The target was an RsmD family RNA methyltransferase from Brevibacterium luteolum.

Target sequence (residues unprefixed below): MDLIFADPPYPMPEAEVTAILDACVPLLRDPAALIVFERSSRSPEPRLPERLEVFRHKKVGETALWFLQLRE

Starting antibody Fv (heavy chain H:, light chain L:, each numbered sequentially): VH: EVQLVESGGGLVQPGGSLRLSCAASGFTFSSSYMHWVRQAPGKGLEWVARIYPDTGVTRYADSVKGRFTISADTSKNTAYLQMNSLRAEDTAVYYCAKNLREGPGEFLEVWGQGTLVTVSS VL: DIQMTQSPSSLSASVGDRVTITCRASQDIESNFLTYLAWYQQKPGKAPKLLIYWEDELQSGVPSRFSGSGSGTDFTLTISSLQPEDFATYYCQQSYRLPPTFGQGTKVEIK

Predicted structure:
């Protein structure tokens, strides 16, 4: 199972977030591959490239985890 | 709506063979993991096999490995379970099930109504 | 194989009661912030129905009175206010490793 963990170290413009996620898409080789994207729980849902979708969102204290998979 | 309909169950003698079918509709069959799960009378649930129809990749429970074969025909949206060398302990209701699309793991989001297989002399 | 052990094996309850069912895995079933635990409901003569996956994620169409919780190896299914249609057998299931395995079931009966 392929896993990518993305944890940007500082505030990042939404366009850069989207570009990073878009760059991860070719790396997802298995249908069950996922990205775990971490950001502040006060930050909005990341703007996703077309090929990705959220399948789980989890808040852990001040941190939010967004679980992403390839869209059908 | 997603539907799974099993067929092919019945009474068979030990050592015999039987082929179960699972007709699927309402979802993209080729890219959905399909499973067989069985339940002996009055007992709990036992996973039997899994297939990814697009690639034909399969996995089996040790209790059935070498005797059962799961397969899929994407042109008919149908999964199959070929059961050979049947034993009394294979007596169960056999369910087909569709894997949850969201995320990794074998979570069985849609089940058929089941088909009874009885292995008895 | 990962063994799943449920408790209790059966219970009797009245409509409106809060019901809890526990499930223990023989090893940790959490990885990468995902807990590979599901709950199913089964009524006599019917197929199981998925209620909860990822430990606490409610399947579409399942009433909000059902909830899941836990961590590591110990998990709980809670029905906050038991309804007549909730009298059934409940199974937990892990999908952390093949083969996916189920608990032995907990039968919830009308008092």

Every structure and outcome here reflects a model's prediction of the interface, and none was measured in a lab.

The first candidate carried H:T58A in CDR-H2 and H:E102K in CDR-H3. H:T58 had no steady target contact, and H:E102 only grazed F55 and Q69. Computed binding went up sharply, and this became the reference. H:K102 packed against F55, while new backbone hydrogen bonds linked H:R101 to Q69 and L:F33 to K58. Lysine may suit a loop near the acidic E53 and E72 better than glutamate, though neither mutation was tested alone.

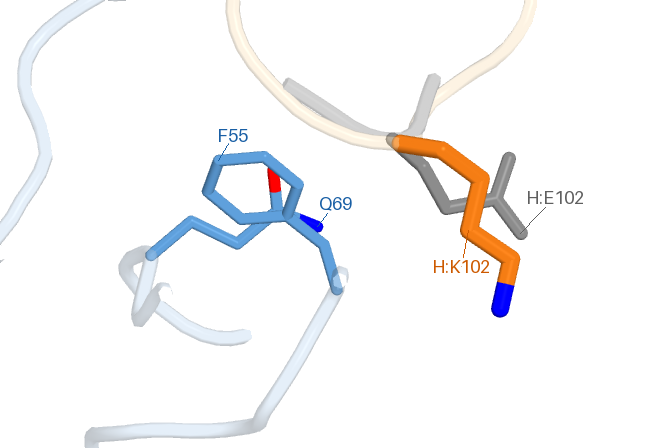
H:E102K beside F55 and Q69, with the old side chain gray, the new one orange and target residues blue. Dashes in these pictures mark polar contacts in a single prediction; the text counts only contacts that most of the models share.

Next came H:N99D and H:E109D in CDR-H3, L:S31E in CDR-L1 and L:Y96V in CDR-L3, all at positions without steady target contact. The candidate ranked better and became the reference. The new residues made no steady contact either, but L:L34 gained packing on R56 and H:K102 eased away from F55. Any benefit was probably indirect, perhaps through loop shape.

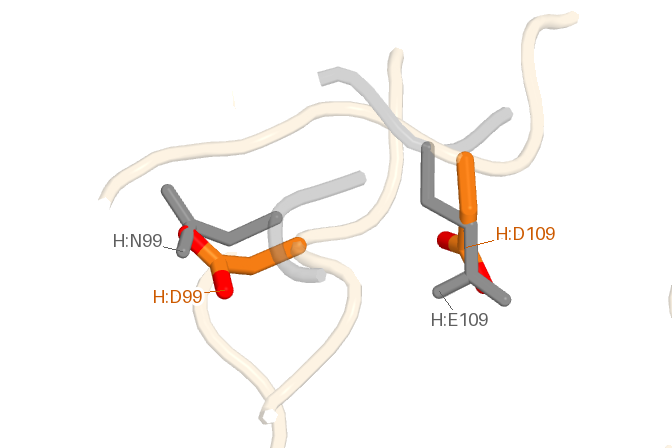
H:N99D and H:E109D, with no target residue close enough to draw.

H:K102Q was paired with L:N32P. The lysine had brushed F55 and Q69, and the CDR-L1 asparagine had packed on L3. The pair was predicted to diminish binding greatly. Both replacements kept those contacts, L:F33 reached F5 and V36, and L:D56 formed a salt bridge with K58, but the L:F33 backbone bond to K58 disappeared. Proline may have bent the loop unfavorably, or the lysine's charge may have been missed.

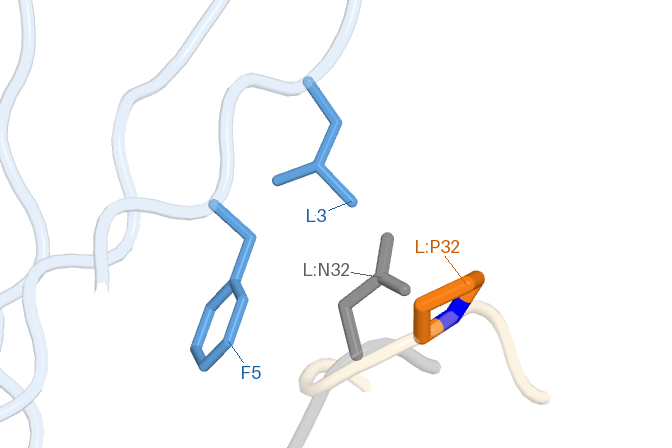
L:N32P beside L3 and F5.

The following candidate combined H:R101Y, H:K102Y, L:L34V and L:E57I. H:R101 had formed a salt bridge with E53, hydrogen-bonded with Q69 and L70, and packed on E72; H:K102 had brushed F55 and Q69. L:L34 had rested against F55, R56 and F67, and L:E57 in CDR-L2 had paired with R56. It ranked far worse, and the model could not place it reliably. Removing charged partners for both E53 and R56 was a plausible cause.

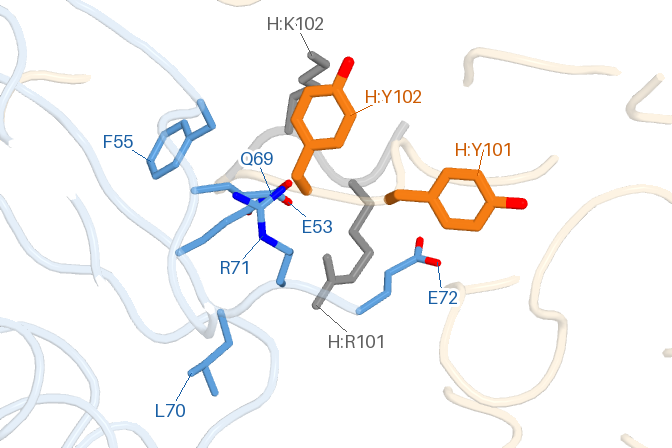
H:R101Y and H:K102Y laid onto the reference pose, near E53, F55, Q69 and E72.

H:Y33M, H:Y52L, H:G103A and H:P104G were tried together. H:Y33 in CDR-H1 had grazed P31 and H:Y52 in CDR-H2 had packed on it, while H:G103 had a backbone bond to Q69 and H:P104 lay against F55. Computed binding fell steeply. H:M33 had no steady contact, H:L52 still met P31, H:A103 kept the Q69 bond and added packing on L34 and F55, and H:G104 bonded to the A32 backbone. However, H:R101 lost its polar links to E53, Q69 and L70, suggesting that the altered loop held the arginine out of position.

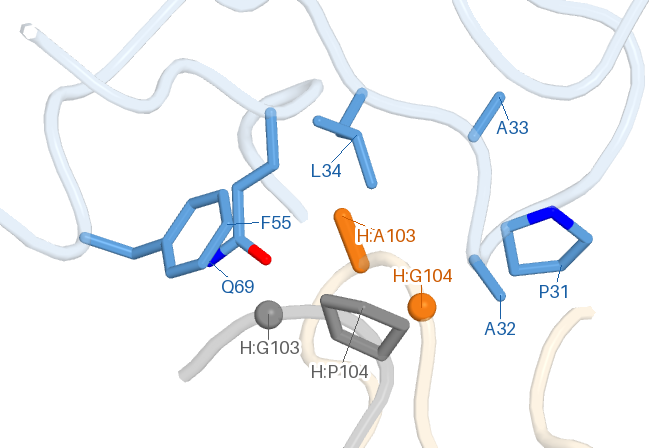
H:G103A and H:P104G near A32, L34, F55 and Q69.

Another candidate carried H:A58T, H:K102L, L:E31S and L:V96L. Of the old residues, only H:K102 had touched the target, lightly, at F55 and Q69. It was predicted to bind much more weakly. H:L102 packed on F55, but the salt bridge from H:R101 to E53 was gone. Hydrophobic contact at H:102 apparently did not make up for that, although the other mutations may have contributed.

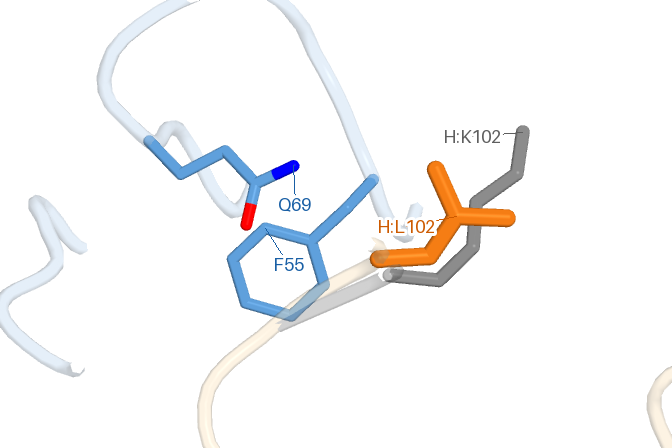
H:K102L beside F55 and Q69.

H:Y33Q, H:R101T, H:G103L and L:L34N came next. They replaced the tyrosine grazing P31, the arginine paired with E53, the glycine bonded to Q69 and the leucine against F55, R56 and F67. The set was predicted to be very harmful and gave no dependable pose. Threonine lacks arginine's reach and charge, and polar asparagine was probably a poor match for the two phenylalanines.

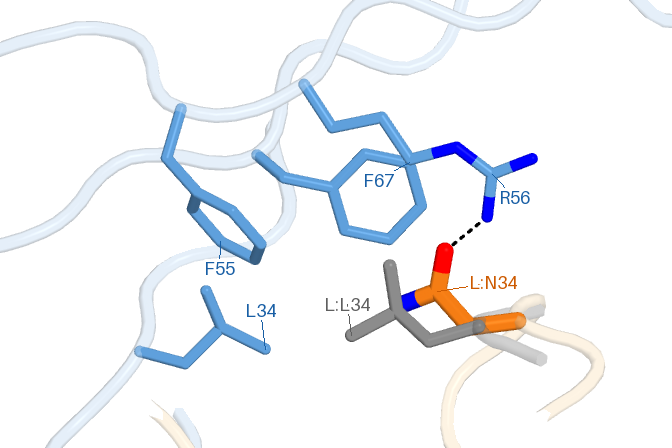
L:L34N beside L34, F55, R56 and F67.

In the next candidate, H:T28R, H:Y52I, H:R101L and L:L34F replaced a CDR-H1 threonine skimming E72, the tyrosine on P31, the arginine at E53 and the leucine on F55, R56 and F67. It ranked far below the reference, with its placement uncertain. Leucine cannot reproduce the arginine's side-chain polar bonds, and an arginine added at H:28 did not rescue the set.

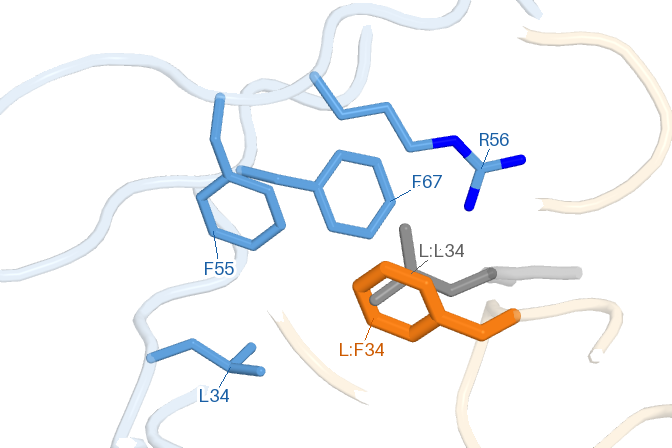
L:L34F beside L34, F55, R56 and F67.

H:G103S and H:P104R altered only CDR-H3, where the glycine had bonded to Q69 and the proline had packed on F55. Computed binding dropped a long way. H:S103 kept the backbone bond and H:K102 settled onto F55, but H:R104 merely brushed A32. Losing proline's contact with the aromatic ring, or the turn that glycine and proline tend to favor, could explain the drop.

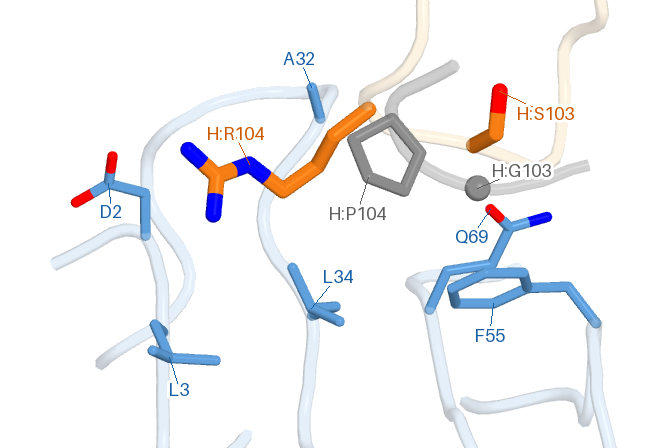
H:G103S and H:P104R near A32, L34, F55 and Q69.

H:T28G was combined with L:F33H. The threonine had skimmed E72, while the CDR-L1 phenylalanine had packed on L65 and F67 and made a backbone bond to K58. The pair was predicted to be harmless, ranking about level, and the reference was retained. H:G28 had no steady contact, but L:H33 preserved the phenylalanine's interactions. A flat aromatic ring seemed sufficient there, even a more polar one.

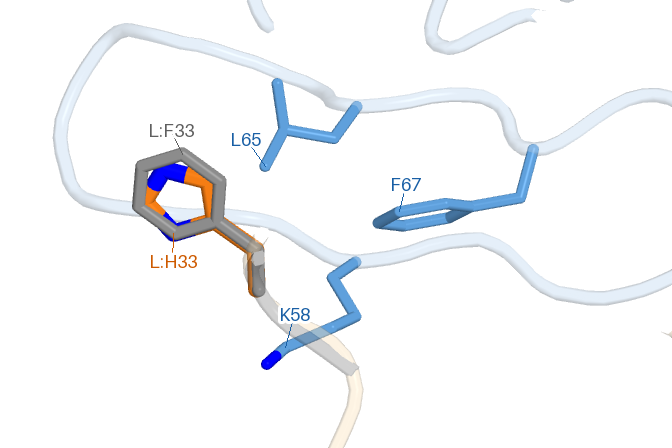
L:F33H beside K58, L65 and F67.

H:Y33R, H:R101W, H:G103Y and L:L34P then replaced the residues that had met P31, E53, Q69 and the F55/F67 patch, respectively. This candidate was predicted to bind far more weakly, and no reliable arrangement emerged. Bulky rings may have crowded CDR-H3 while removing its partner for E53, and proline may have distorted CDR-L1.

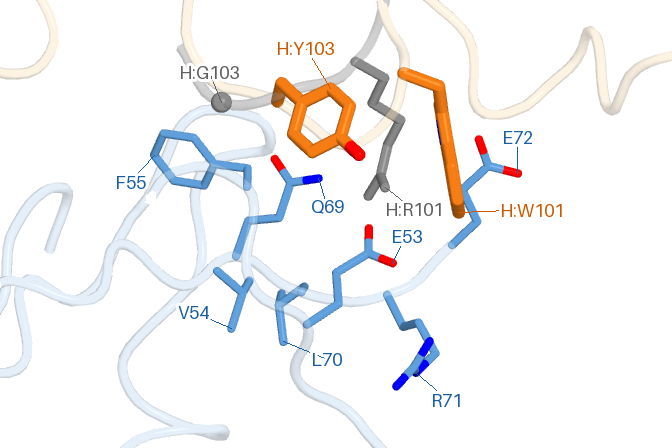
H:R101W and H:G103Y laid onto the reference pose, near E53, F55, Q69 and E72.

H:S31H in CDR-H1 was tested with L:L34F. The serine had lightly touched E72, and the leucine had packed on F55, R56 and F67. The result ranked much worse. H:H31 grazed P31, L:F34 kept the leucine's partners and added target L34, and H:Y33, H:K102 and H:P104 gained packing. Yet the salt bridge from H:R101 to E53 was lost, as were the backbone bonds from L:F33 to K58 and L:W54 to R56. The larger ring may have wedged the Fv away from these polar partners.

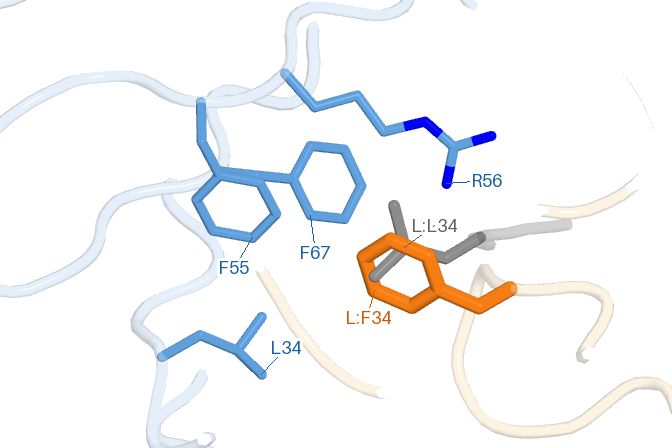
L:L34F beside L34, F55, R56 and F67.

A further candidate carried H:Y33R, H:E106D in CDR-H3, and L:L98S and L:P100W in CDR-L3. Only H:Y33 had reached the target, grazing P31. The set was predicted to boost binding and became the reference. H:R33 brushed A32, and the others still made no steady contact, so the contacts did not explain the gain. H:Y33R had also been in an earlier, much lower-ranked set, whose other mutations now looked the likelier culprits.

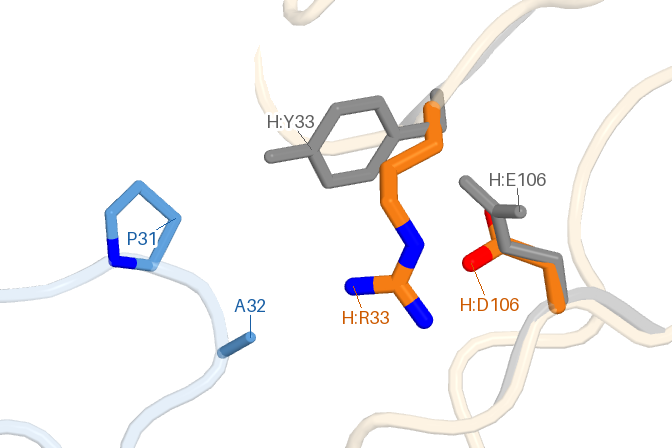
H:Y33R and H:E106D, with P31 and A32.

H:S32G, H:R33Y, L:F33V and L:E57W followed. H:S32 had no steady contact, H:R33 had brushed A32, L:F33 had engaged K58, L65 and F67, and L:E57 had paired with R56. Computed binding went far down, and the model settled on no trustworthy pose. Valine lacks the ring that phenylalanine and histidine share, and tryptophan cannot form a salt bridge, so either light-chain mutation could have been costly.

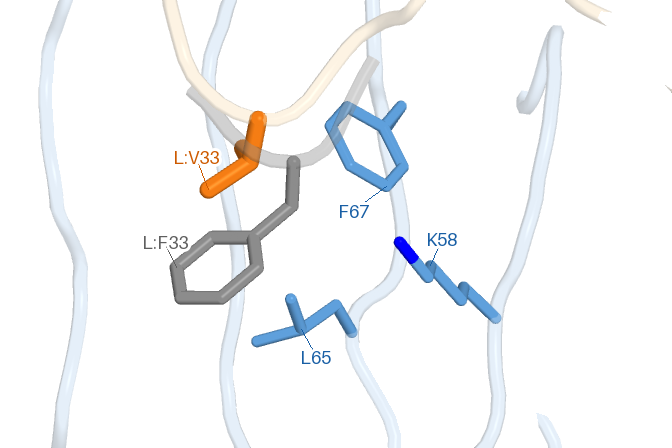
L:F33V beside K58, L65 and F67.

H:R33H, H:Y52N, H:R101S and L:E57P replaced residues that had touched A32, P31, the region around E53, and R56, respectively. They were predicted to diminish binding severely. None of the new heavy-chain residues held a steady contact, and L:P57 packed on R56 without the salt bridge. The likely cause was losing charge pairing on both chains, together with the packing on P31.

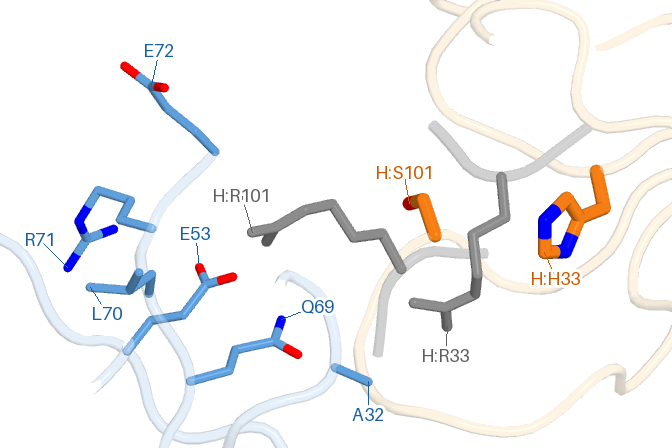
H:R101S and H:R33H near A32, E53, Q69, L70 and E72.

The best design overall was the reference established by H:Y33R, H:E106D, L:L98S and L:P100W. It also carried H:T58A, H:E102K, H:N99D, H:E109D, L:S31E and L:Y96V, and it ranked far above the start, with a confidently predicted interface.

Final sequence: VH: EVQLVESGGGLVQPGGSLRLSCAASGFTFSSSRMHWVRQAPGKGLEWVARIYPDTGVARYADSVKGRFTISADTSKNTAYLQMNSLRAEDTAVYYCAKDLRKGPGDFLDVWGQGTLVTVSS VL: DIQMTQSPSSLSASVGDRVTITCRASQDIEENFLTYLAWYQQKPGKAPKLLIYWEDELQSGVPSRFSGSGSGTDFTLTISSLQPEDFATYYCQQSVRSPWTFGQGTKVEIK

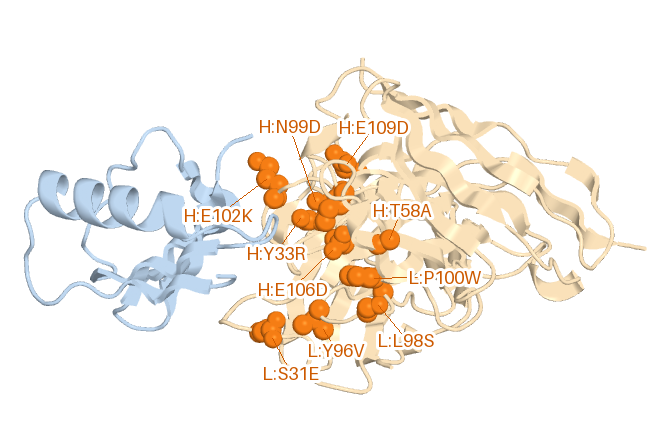
The whole final complex, with the target pale blue, the binder pale orange and side chains that differ from the start as orange spheres.

The predictions favored keeping the central contacts and varying the residues around them, though mutations always came in groups, leaving individual roles inferred. On the heavy chain, they favored the long, positive H:R101 reaching E53, Q69, L70 and E72, followed by lysine at H:102, glycine at H:103 against Q69 and proline at H:104 on F55. H:Y52 covered P31, and the small, polar H:S31 hydrogen-bonded to E72.

On the light chain, they favored L:N32 against L3, an aromatic ring at L:33 on L65 and F67, and a medium-sized hydrophobic leucine at L:34 against F55, R56 and F67. L:W54 packed on F55 and R56, while the acidic L:D56 and L:E57 paired with R56.

The predictions disfavored every set that replaced H:R101, H:G103, H:P104, L:L34 or L:E57, or put proline into CDR-L1. Above all, they argued against trading the E53 salt bridge or the backbone hydrogen bonds to the target's strands for extra packing.